Antibody recognition of the thiamine biosynthesis protein ThiS

The target was ThiS from the Bacteroidota/Chlorobiota group: MNIKINGEILELNEKTNLSEFVTHRLNGKEPRGIAVALNDMIIPKSKWNETILSENDNVEIVHAVQGG

The starting antibody Fv, with heavy (HC) and light (LC) chains each numbered sequentially, was: VH: EVQLQQSGPVLVKPGASVKISCKASGYTFTSSILHWVRQSNGKSLEWIGRINPGNGETSYKHNFKDKASLTVDKSSSTAYMELHSLTSEDSAVYYCARFLLGYWGQGTTLTVSS VL: QAVVTQESALTTSPGETVTLTCRSSTGAITEDDNVNWVQEKPDHLFTGLIAGTSFRLPGVPARFSGSLIGDKAALTITGAQTEDEAIYFCALATPDTIVFGGGTKLTVL

Backbone model:
């Protein structure tokens, strides 16, 4: 299935939730200080495991200012 | 840096139409939904609608369905809002915004004068 | 159909902690809701502060934080500065619409 991530088309071969997707995008790094919008709605981190990506979903990831 | 640069102030007569532009820079234009919002009398904010720049799909608040028409030009990274059949009640400052309401244009003042 | 309600005005002093609230007429605001906070400074300068209830946007000073307090969304300014004198709007976002509160005028004296 195809989704859009920060304006780029990405093909996913398997059912994927937001938690798995973000972990893969960050190469396993801590997802500290990011916001994830799915189809123009911010999805809180507590909901990432239950949020399944679908065909033509638009995902936008934004990094916040980090405290040290 | 993300910037949304809007067209200048407009003075028109009742019944006219106007087209306001919002030029985006500093990000991939098709990555975010663009919203349009107005502020009347320097007080209340009203959401007008949104457009997906990737495919041109629009959604409008019910009371703006016949008032506003949203379009985009991907080649110039510019969004447009056309406002129709203007009355004095449409006098306001109009804004484009992205990432929900995280980043705003500078506003376009519309004055509808009888 | 939701009405979003905010304090009309609040006064604080430099260095004080102040909390602005945002209430929905349709019920409690929960972690399932999206609440954005936006600052309006003189001459129509709008800047997003908080997205998705608690996410501080890039470039926003750390003294700004968003949270849920009871049934309301809240914007807290810890150590207010004179430059924070502004109007603050909350916006309740759904997939179909965005509803703004009336705005809180914050005075810092």
């Amino acid at each position: 299935m195809n989704i859009k991530i920060n304006g780029e088309i990405l093909e996913l071969n398997e059912k994927t939730n937001l938690s798995e997707f973000v972990t893969h995008r960050l190469n396993g790094k801590e997802p500290r200080g990011i916001a994830v919008a799915l189809n123009d709605m911010i999805i809180p981190k507590s909901k990432w495991n239950e949020t399944i990506l679908s065909e033509n979903d638009n995902v936008e990831i934004v990094h916040a200012v980090q405290g040290g | 840096e993300v910037q949304l640069q809007q067209s200048g102030p407009v003075l028109v007569k009742p019944g006219a139409s106007v087209k306001i532009s919002c030029k985006a820079s500093g990000y991939t234009f098709t990555s975010s939904i663009l919203h349009w919002v107005r502020q009347s009398n320097g007080k209340s904010l009203e959401w007008i609608g949104r457009i997906n720049p990737g495919n041109g799909e629009t959604s409008y608040k019910h009371n703006f369905k016949d008032k506003a028409s949203l379009t985009v030009d991907k080649s110039s990274s510019t969004a447009y809002m056309e406002l129709h059949s203007l009355t004095s009640e449409d006098s306001a400052v109009y804004y484009c915004a992205r990432f929900l309401l995280g980043y705003w244009g500078q506003g376009t003042t519309l004055t509808v004068s009888s | 159909q939701a009405v979003v309600t905010q304090e009309s005005a609040l006064t604080t002093s430099p260095g004080e902690t102040v909390t602005l609230t945002c209430r929905s007429s349709t019920g409690a605001i929960t972690e399932d809701d999206n609440v954005n906070w936006v600052q309006e400074k003189p001459d129509h300068l709008f800047t997003g502060l908080i997205a998705g209830t608690s996410f501080r946007l890039p470039g926003v000073p750390a003294r700004f934080s968003g949270s849920l307090i009871g049934d309301k969304a809240a914007l807290t300014i810890t150590g207010a500065q004179t430059e924070d004198e502004a109007i603050y709007f909350c916006a309740l976002a759904t997939p179909d619409t965005i509803v703004f509160g009336g705005g809180t005028k914050l005075t810092v004296l």

All structures and effects described here were computed from a structural model, and remain plausible but untested predictions.

The first trial combined LC N34M and LC F55I. LC N34, in CDR-L1, lay against target M41 and I42 and hydrogen-bonded to the I42 backbone, while LC F55, in CDR-L2, covered target A35, V62 and A64. The variant was predicted to bind worse than the starting design and was set aside. It could not be placed reliably on the target. Methionine cannot reproduce an amide's hydrogen bonding, which may have mattered, although the smaller side chain at LC 55 could also have contributed.

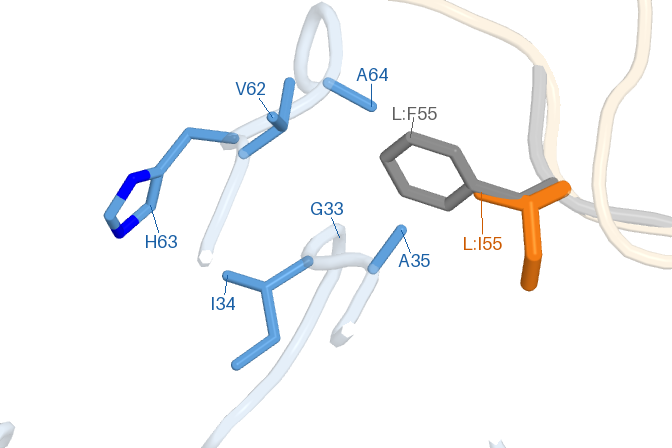
LC F55I overlaid on the earlier pose near target A35, V62 and A64, with the old side chain gray, the new one orange and target residues blue. In every panel, a dashed line is a polar contact in that particular model; only those that persist from model to model count as bonds in the text.

The second trial paired HC R98L with LC P95I. The CDR-H3 arginine formed a salt bridge with target E60, and the CDR-L3 proline rested on target M41. Predicted binding was about the same, so the starting design was retained. Neither replacement kept steady contact with the target, but HC R50 gained a salt bridge with target D40, perhaps offsetting the lost ion pair.

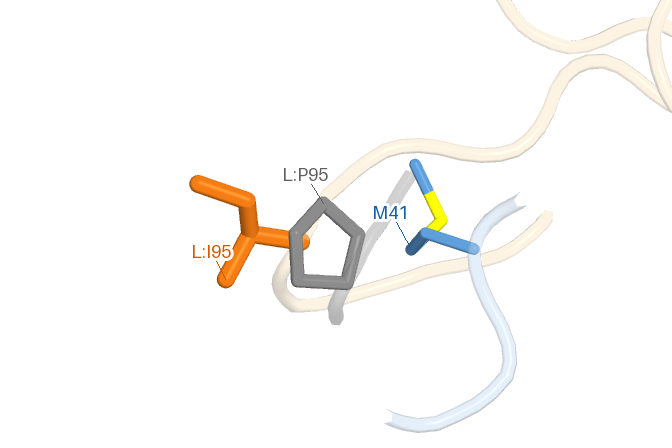
LC P95I beside target M41.

In the third trial, LC F55P and LC P95K replaced the ring over target A35, V62 and A64 and the proline on target M41. This variant was predicted to bind about as well as the start and was not kept. The new proline met target P44, the lysine found no lasting partner, and HC R50 again paired with target D40. The aromatic ring thus seemed dispensable here, casting more suspicion on LC N34M in the first trial.

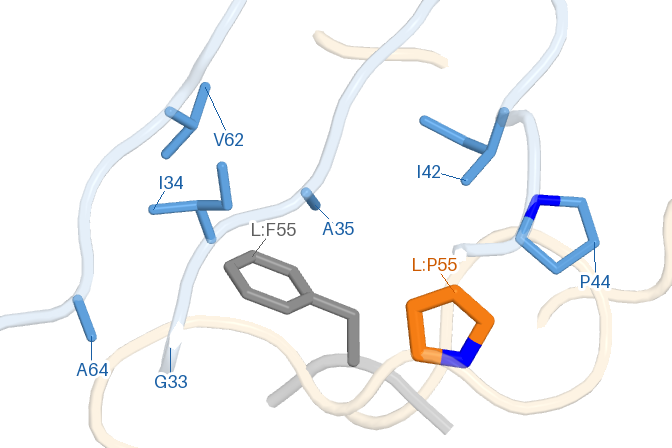
LC F55P with target A35, P44, V62 and A64.

The fourth trial tested HC R50F alone, at a CDR-H2 arginine that only grazed target D40. The mutant was predicted to bind worse, yielded no dependable pose and was dropped. Putting a nonpolar ring in place of a positive charge near a carboxylate probably removed a useful attraction, even though direct contact had been slight.

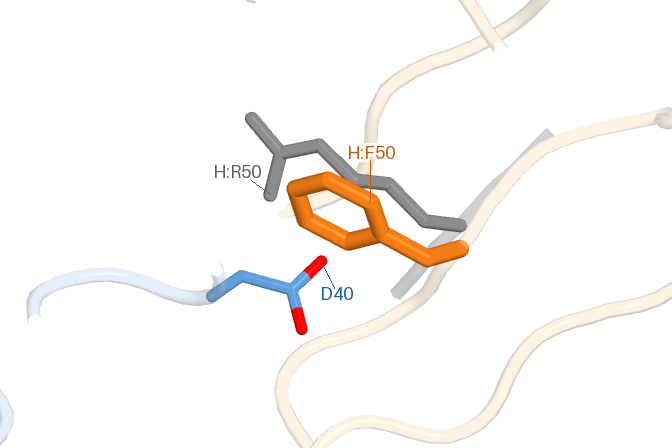
HC R50F overlaid on the earlier pose near target D40.

The fifth trial brought together HC F99L, LC G52N and LC P58F. HC F99, in CDR-H3, leaned on target E60 and V62; in CDR-L2, G52 brushed target I42 and P58 touched target V62. The combination was predicted to bind worse and was discarded. Its position on the target was uncertain, so contacts offered no explanation, though replacing glycine and proline can alter a loop's shape.

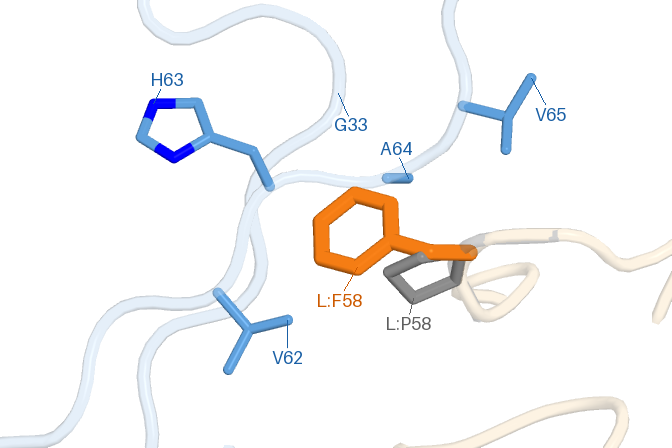
LC P58F overlaid on the earlier pose near target V62, H63 and A64.

The sixth trial made the single mutation HC N55Y, at a CDR-H2 residue with no steady target contact. It was predicted to bind better and became the best design so far. The tyrosine settled against target I9 and N56, while HC I33 reached target N58 and HC E57 hydrogen-bonded to target N56. The larger side chain probably spanned a gap that asparagine could not, extending the interface.

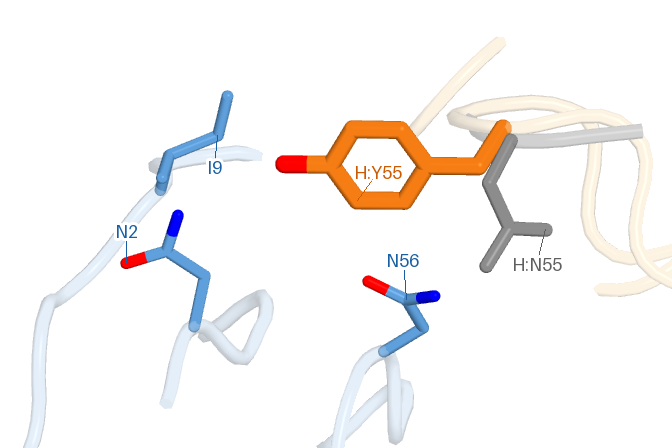
HC N55Y near target N2, I9 and N56, with the old binder overlaid on the new pose.

The seventh trial added HC N52D and HC L100M. HC N52, in CDR-H2, hydrogen-bonded to the backbone of target N56. HC L100, in CDR-H3, lay against target D40, M41 and I42, with a backbone hydrogen bond to D40. The pair was predicted to bind better, and both were carried forward. The aspartate formed a salt bridge with target K4, and the methionine kept the backbone bond while touching target A37, D40 and I42. HC T30 also gained a hydrogen bond to the target G7 backbone. Charge pairing and a flexible hydrophobic fit were both plausible causes, but were not tested separately.

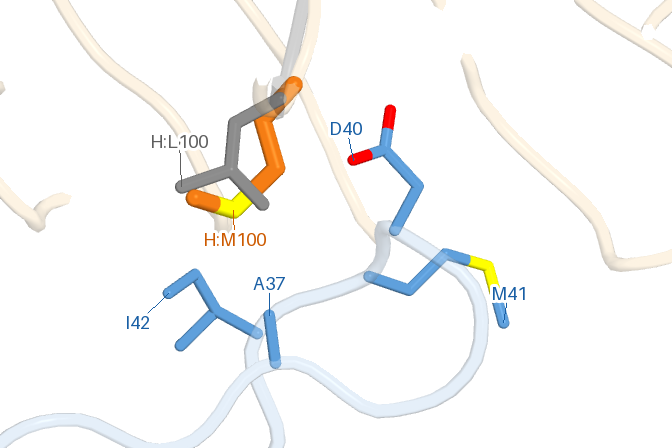
HC L100M with target A37, D40, M41 and I42.

In the eighth trial, HC E57A removed the CDR-H2 side chain that hydrogen-bonded to target N56. Predicted binding was essentially unchanged, and the glutamate stayed. Alanine made no steady contact, suggesting that the bond was worth little, as is common when water can supply an equivalent partner.

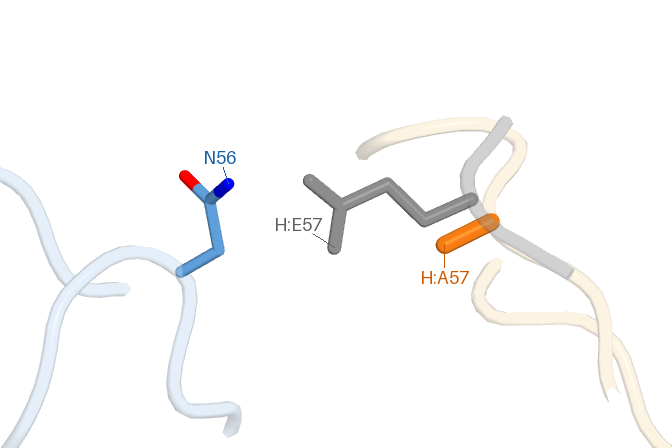
HC E57A beside target N56.

The ninth trial combined HC Y55H, HC M100H and LC T94I. The tyrosine lay on target I9 and N56, the methionine on target A37, D40 and I42, and the CDR-L3 threonine skimmed target M41. The variant was predicted to bind far worse than the best design so far and was rejected. HC H55 and LC I94 had no steady contacts, HC H100 retained only target D40, and HC F99 came away from target E60 and V62. Histidine's polar ring was probably a poor substitute on these partly hydrophobic surfaces.

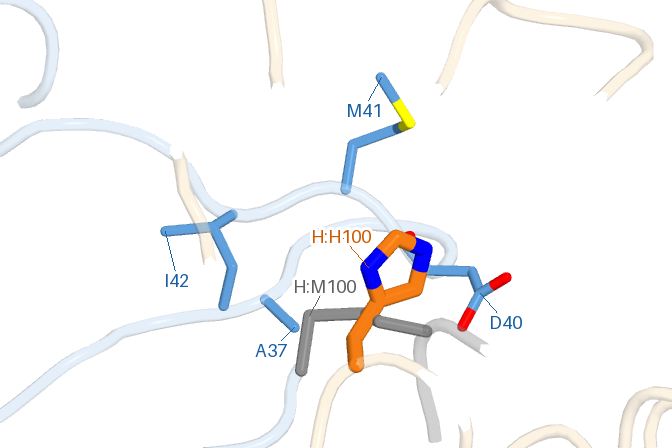
HC M100H with target A37, D40, M41 and I42.

The tenth trial introduced HC S32Y, HC M100F and LC A51L. The CDR-H1 serine hydrogen-bonded to target E60, the methionine contacted target A37, D40 and I42, and the framework alanine just reached target I42. Far worse binding was predicted, and none was kept. No reliable pose emerged. Every replacement added bulk, two of them beside target I42, so crowding was a reasonable guess.

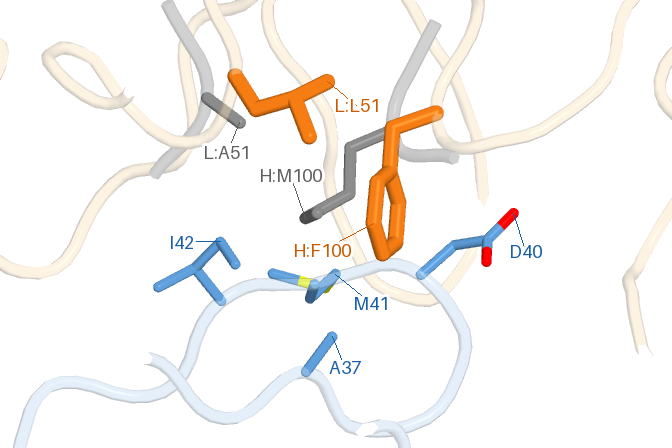
HC M100F and LC A51L near target A37, D40, M41 and I42.

The eleventh trial made HC T28N, HC F99K and LC P95L. HC T28, in CDR-H1, had no steady partner, HC F99 lay on target E60 and V62, and LC P95 on target M41. This design was predicted to bind worse and was left behind. The asparagine remained unengaged and the leucine made only glancing contact. The lysine formed a salt bridge with target E60 and a backbone hydrogen bond to target D40, but HC T30, S31 and S32 lost contacts with target G7, N6 and E60, respectively. The new ion pair may have come at the expense of CDR-H1.

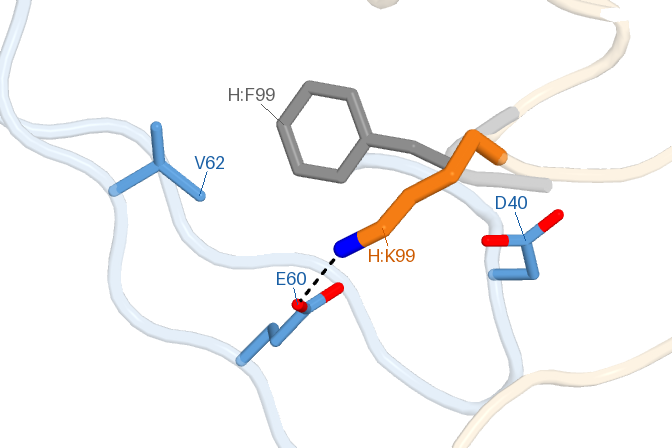
HC F99K with target D40, E60 and V62.

The twelfth trial involved HC S31K, HC E57H and LC G52P. The CDR-H1 serine touched target N6 and hydrogen-bonded through its backbone to target N58, the glutamate bonded to target N56, and the glycine brushed target I42. The result was predicted to bind far worse and was not adopted. The lysine lay against target N6 and E60, the histidine against N56 and the proline against I42. However, LC N34 lost its bond to the target I42 backbone, and HC M100 left target A37. Proline may have intruded there, disturbing established contacts.

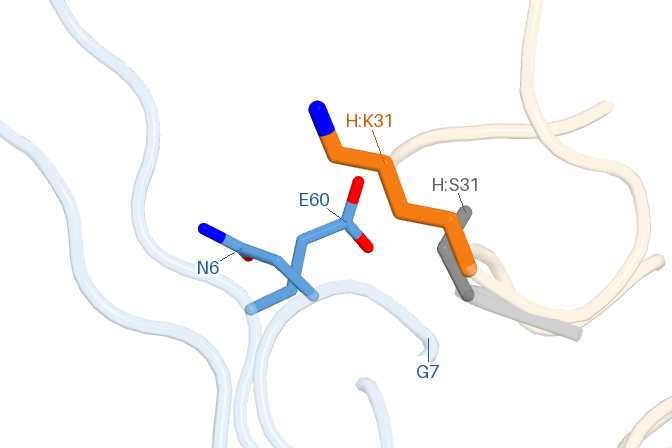
HC S31K with target N6, G7 and E60.

The thirteenth trial combined HC T28I, HC F99Q and LC T53I. Neither threonine, in CDR-H1 or CDR-L2, held a steady contact, while the phenylalanine rested on target E60 and V62. The variant was predicted to bind better, and all three mutations entered the best design so far. The glutamine hydrogen-bonded to target E60, HC I28 lightly touched target N6 and G7, and LC I53 stayed unengaged. LC N34 and P58 also gained contact with target I42 and V62, respectively. A neutral hydrogen-bond donor plausibly suited the carboxylate better than a nonpolar ring, though its contribution was not isolated.

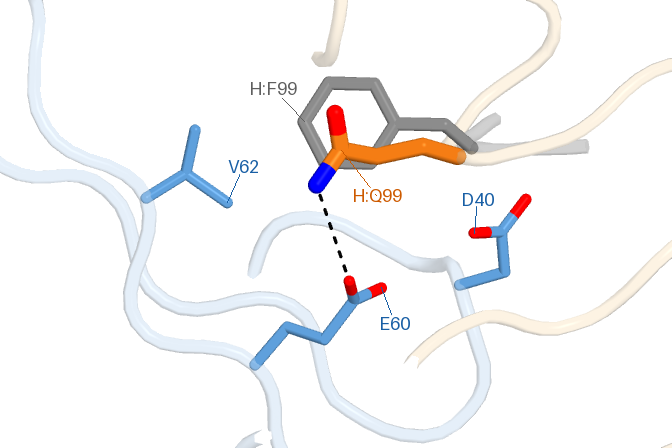
HC F99Q with target D40, E60 and V62.

In the fourteenth trial, HC Q99H and LC G52Y replaced the glutamine bonded to target E60 and the glycine at the edge of target I42. The pair was predicted to bind far worse and was discarded. It had no well-defined pose. Tyrosine may have lacked room beside I42, or histidine may have missed the glutamine's bonding geometry.

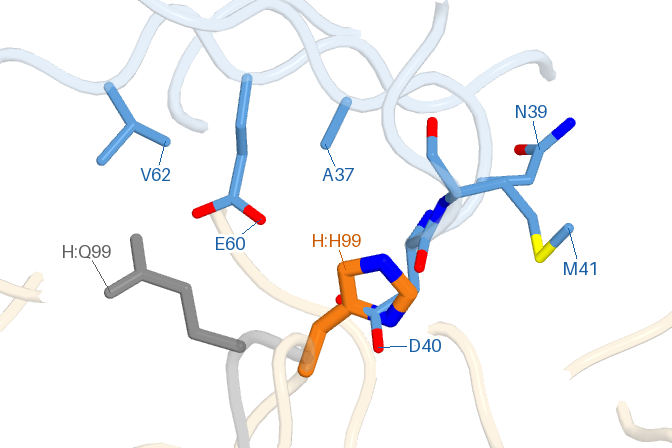
HC Q99H overlaid on the earlier pose near target D40, E60 and V62.

The fifteenth trial made HC I33V, HC D52L and HC G54P. The CDR-H1 isoleucine contacted target N39, D40 and N58, the aspartate paired with target K4, and the CDR-H2 glycine grazed that same lysine. Binding was predicted to be far worse, and the mutations were dropped. Valine kept only target D40, leucine touched target N58 and proline met target K4, while HC Y55 left target N56. HC E57 took over the salt bridge to K4, which apparently could not make up for the other changes.

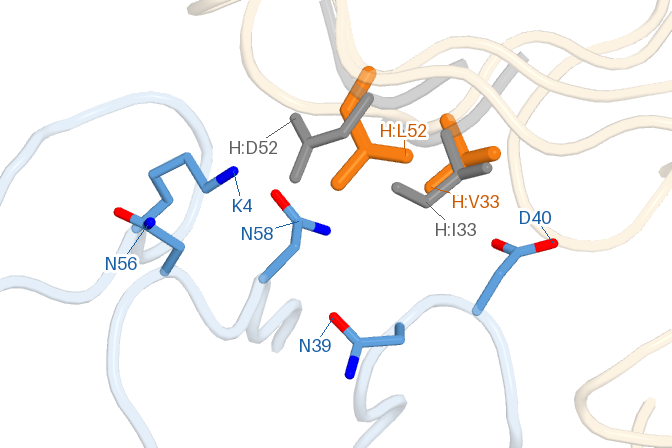
HC I33V and HC D52L with target K4, N39, D40, N56 and N58.

The sixteenth trial combined HC T30A, HC G54Y and HC Q99K. The CDR-H1 threonine hydrogen-bonded to the target G7 backbone, the glycine skimmed target K4, and the glutamine bonded to target E60. This variant was predicted to bind worse and was not retained. The alanine's backbone bonded to target K4 and the tyrosine covered target K4 and I9, but the lysine only brushed target D40, E60 and V62. HC S31 and S32 again lost target N6 and E60, suggesting that lysine at HC 99 unsettled CDR-H1, although it was never tried alone.

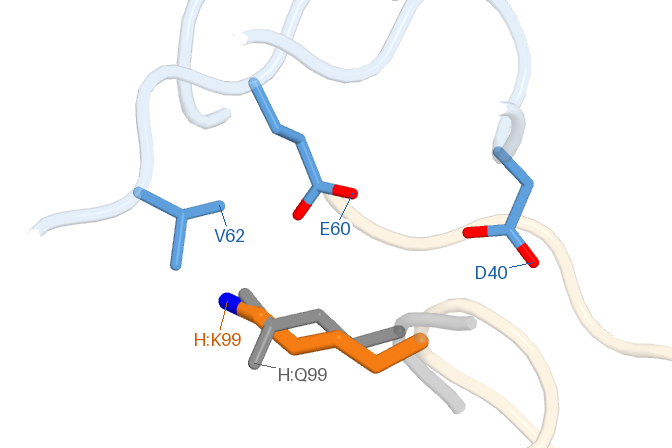
HC Q99K with target D40, E60 and V62.

The best design overall came from the thirteenth trial and carried HC T28I, N52D, N55Y, F99Q and L100M with LC T53I. It was predicted to bind far better than the start, with moderate confidence in its modelled interface.

Its sequence was: VH: EVQLQQSGPVLVKPGASVKISCKASGYIFTSSILHWVRQSNGKSLEWIGRIDPGYGETSYKHNFKDKASLTVDKSSSTAYMELHSLTSEDSAVYYCARQMLGYWGQGTTLTVSS VL: QAVVTQESALTTSPGETVTLTCRSSTGAITEDDNVNWVQEKPDHLFTGLIAGISFRLPGVPARFSGSLIGDKAALTITGAQTEDEAIYFCALATPDTIVFGGGTKLTVL

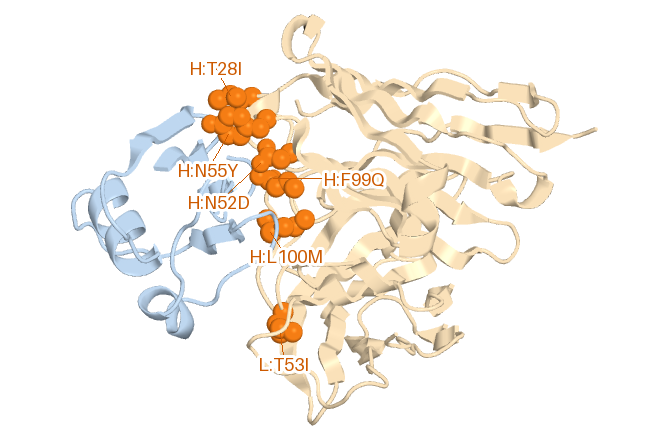
The final complex, with the target pale blue, the binder pale orange and side chains differing from the start as orange spheres.

For this target, the predictions favored polar partners for the acidic residues: HC H35 bonding to target D40 with HC R50 nearby, and serine at HC 32 and glutamine at HC 99 for target E60. They favored aspartate at HC 52 opposite target K4 and, with single-mutation support, tyrosine at HC 55 near target K4, I9 and N56. Around target N39 to I42, the preferred arrangement had isoleucine at HC 33, flexible methionine at HC 100 and asparagine at LC 34 bonding to the target backbone. HC T30 and S31 held target G7 and N6, LC D32 paired with target K47, and LC F55 and P58 covered the patch around target V62. HC 57, HC 98, LC 55 and LC 95 tolerated some substitutions.

The predictions argued against phenylalanine at HC 50 and, less directly because those mutations came in groups, against lysine at HC 99, rings at HC 100, and replacing the glycines at HC 54 and LC 52.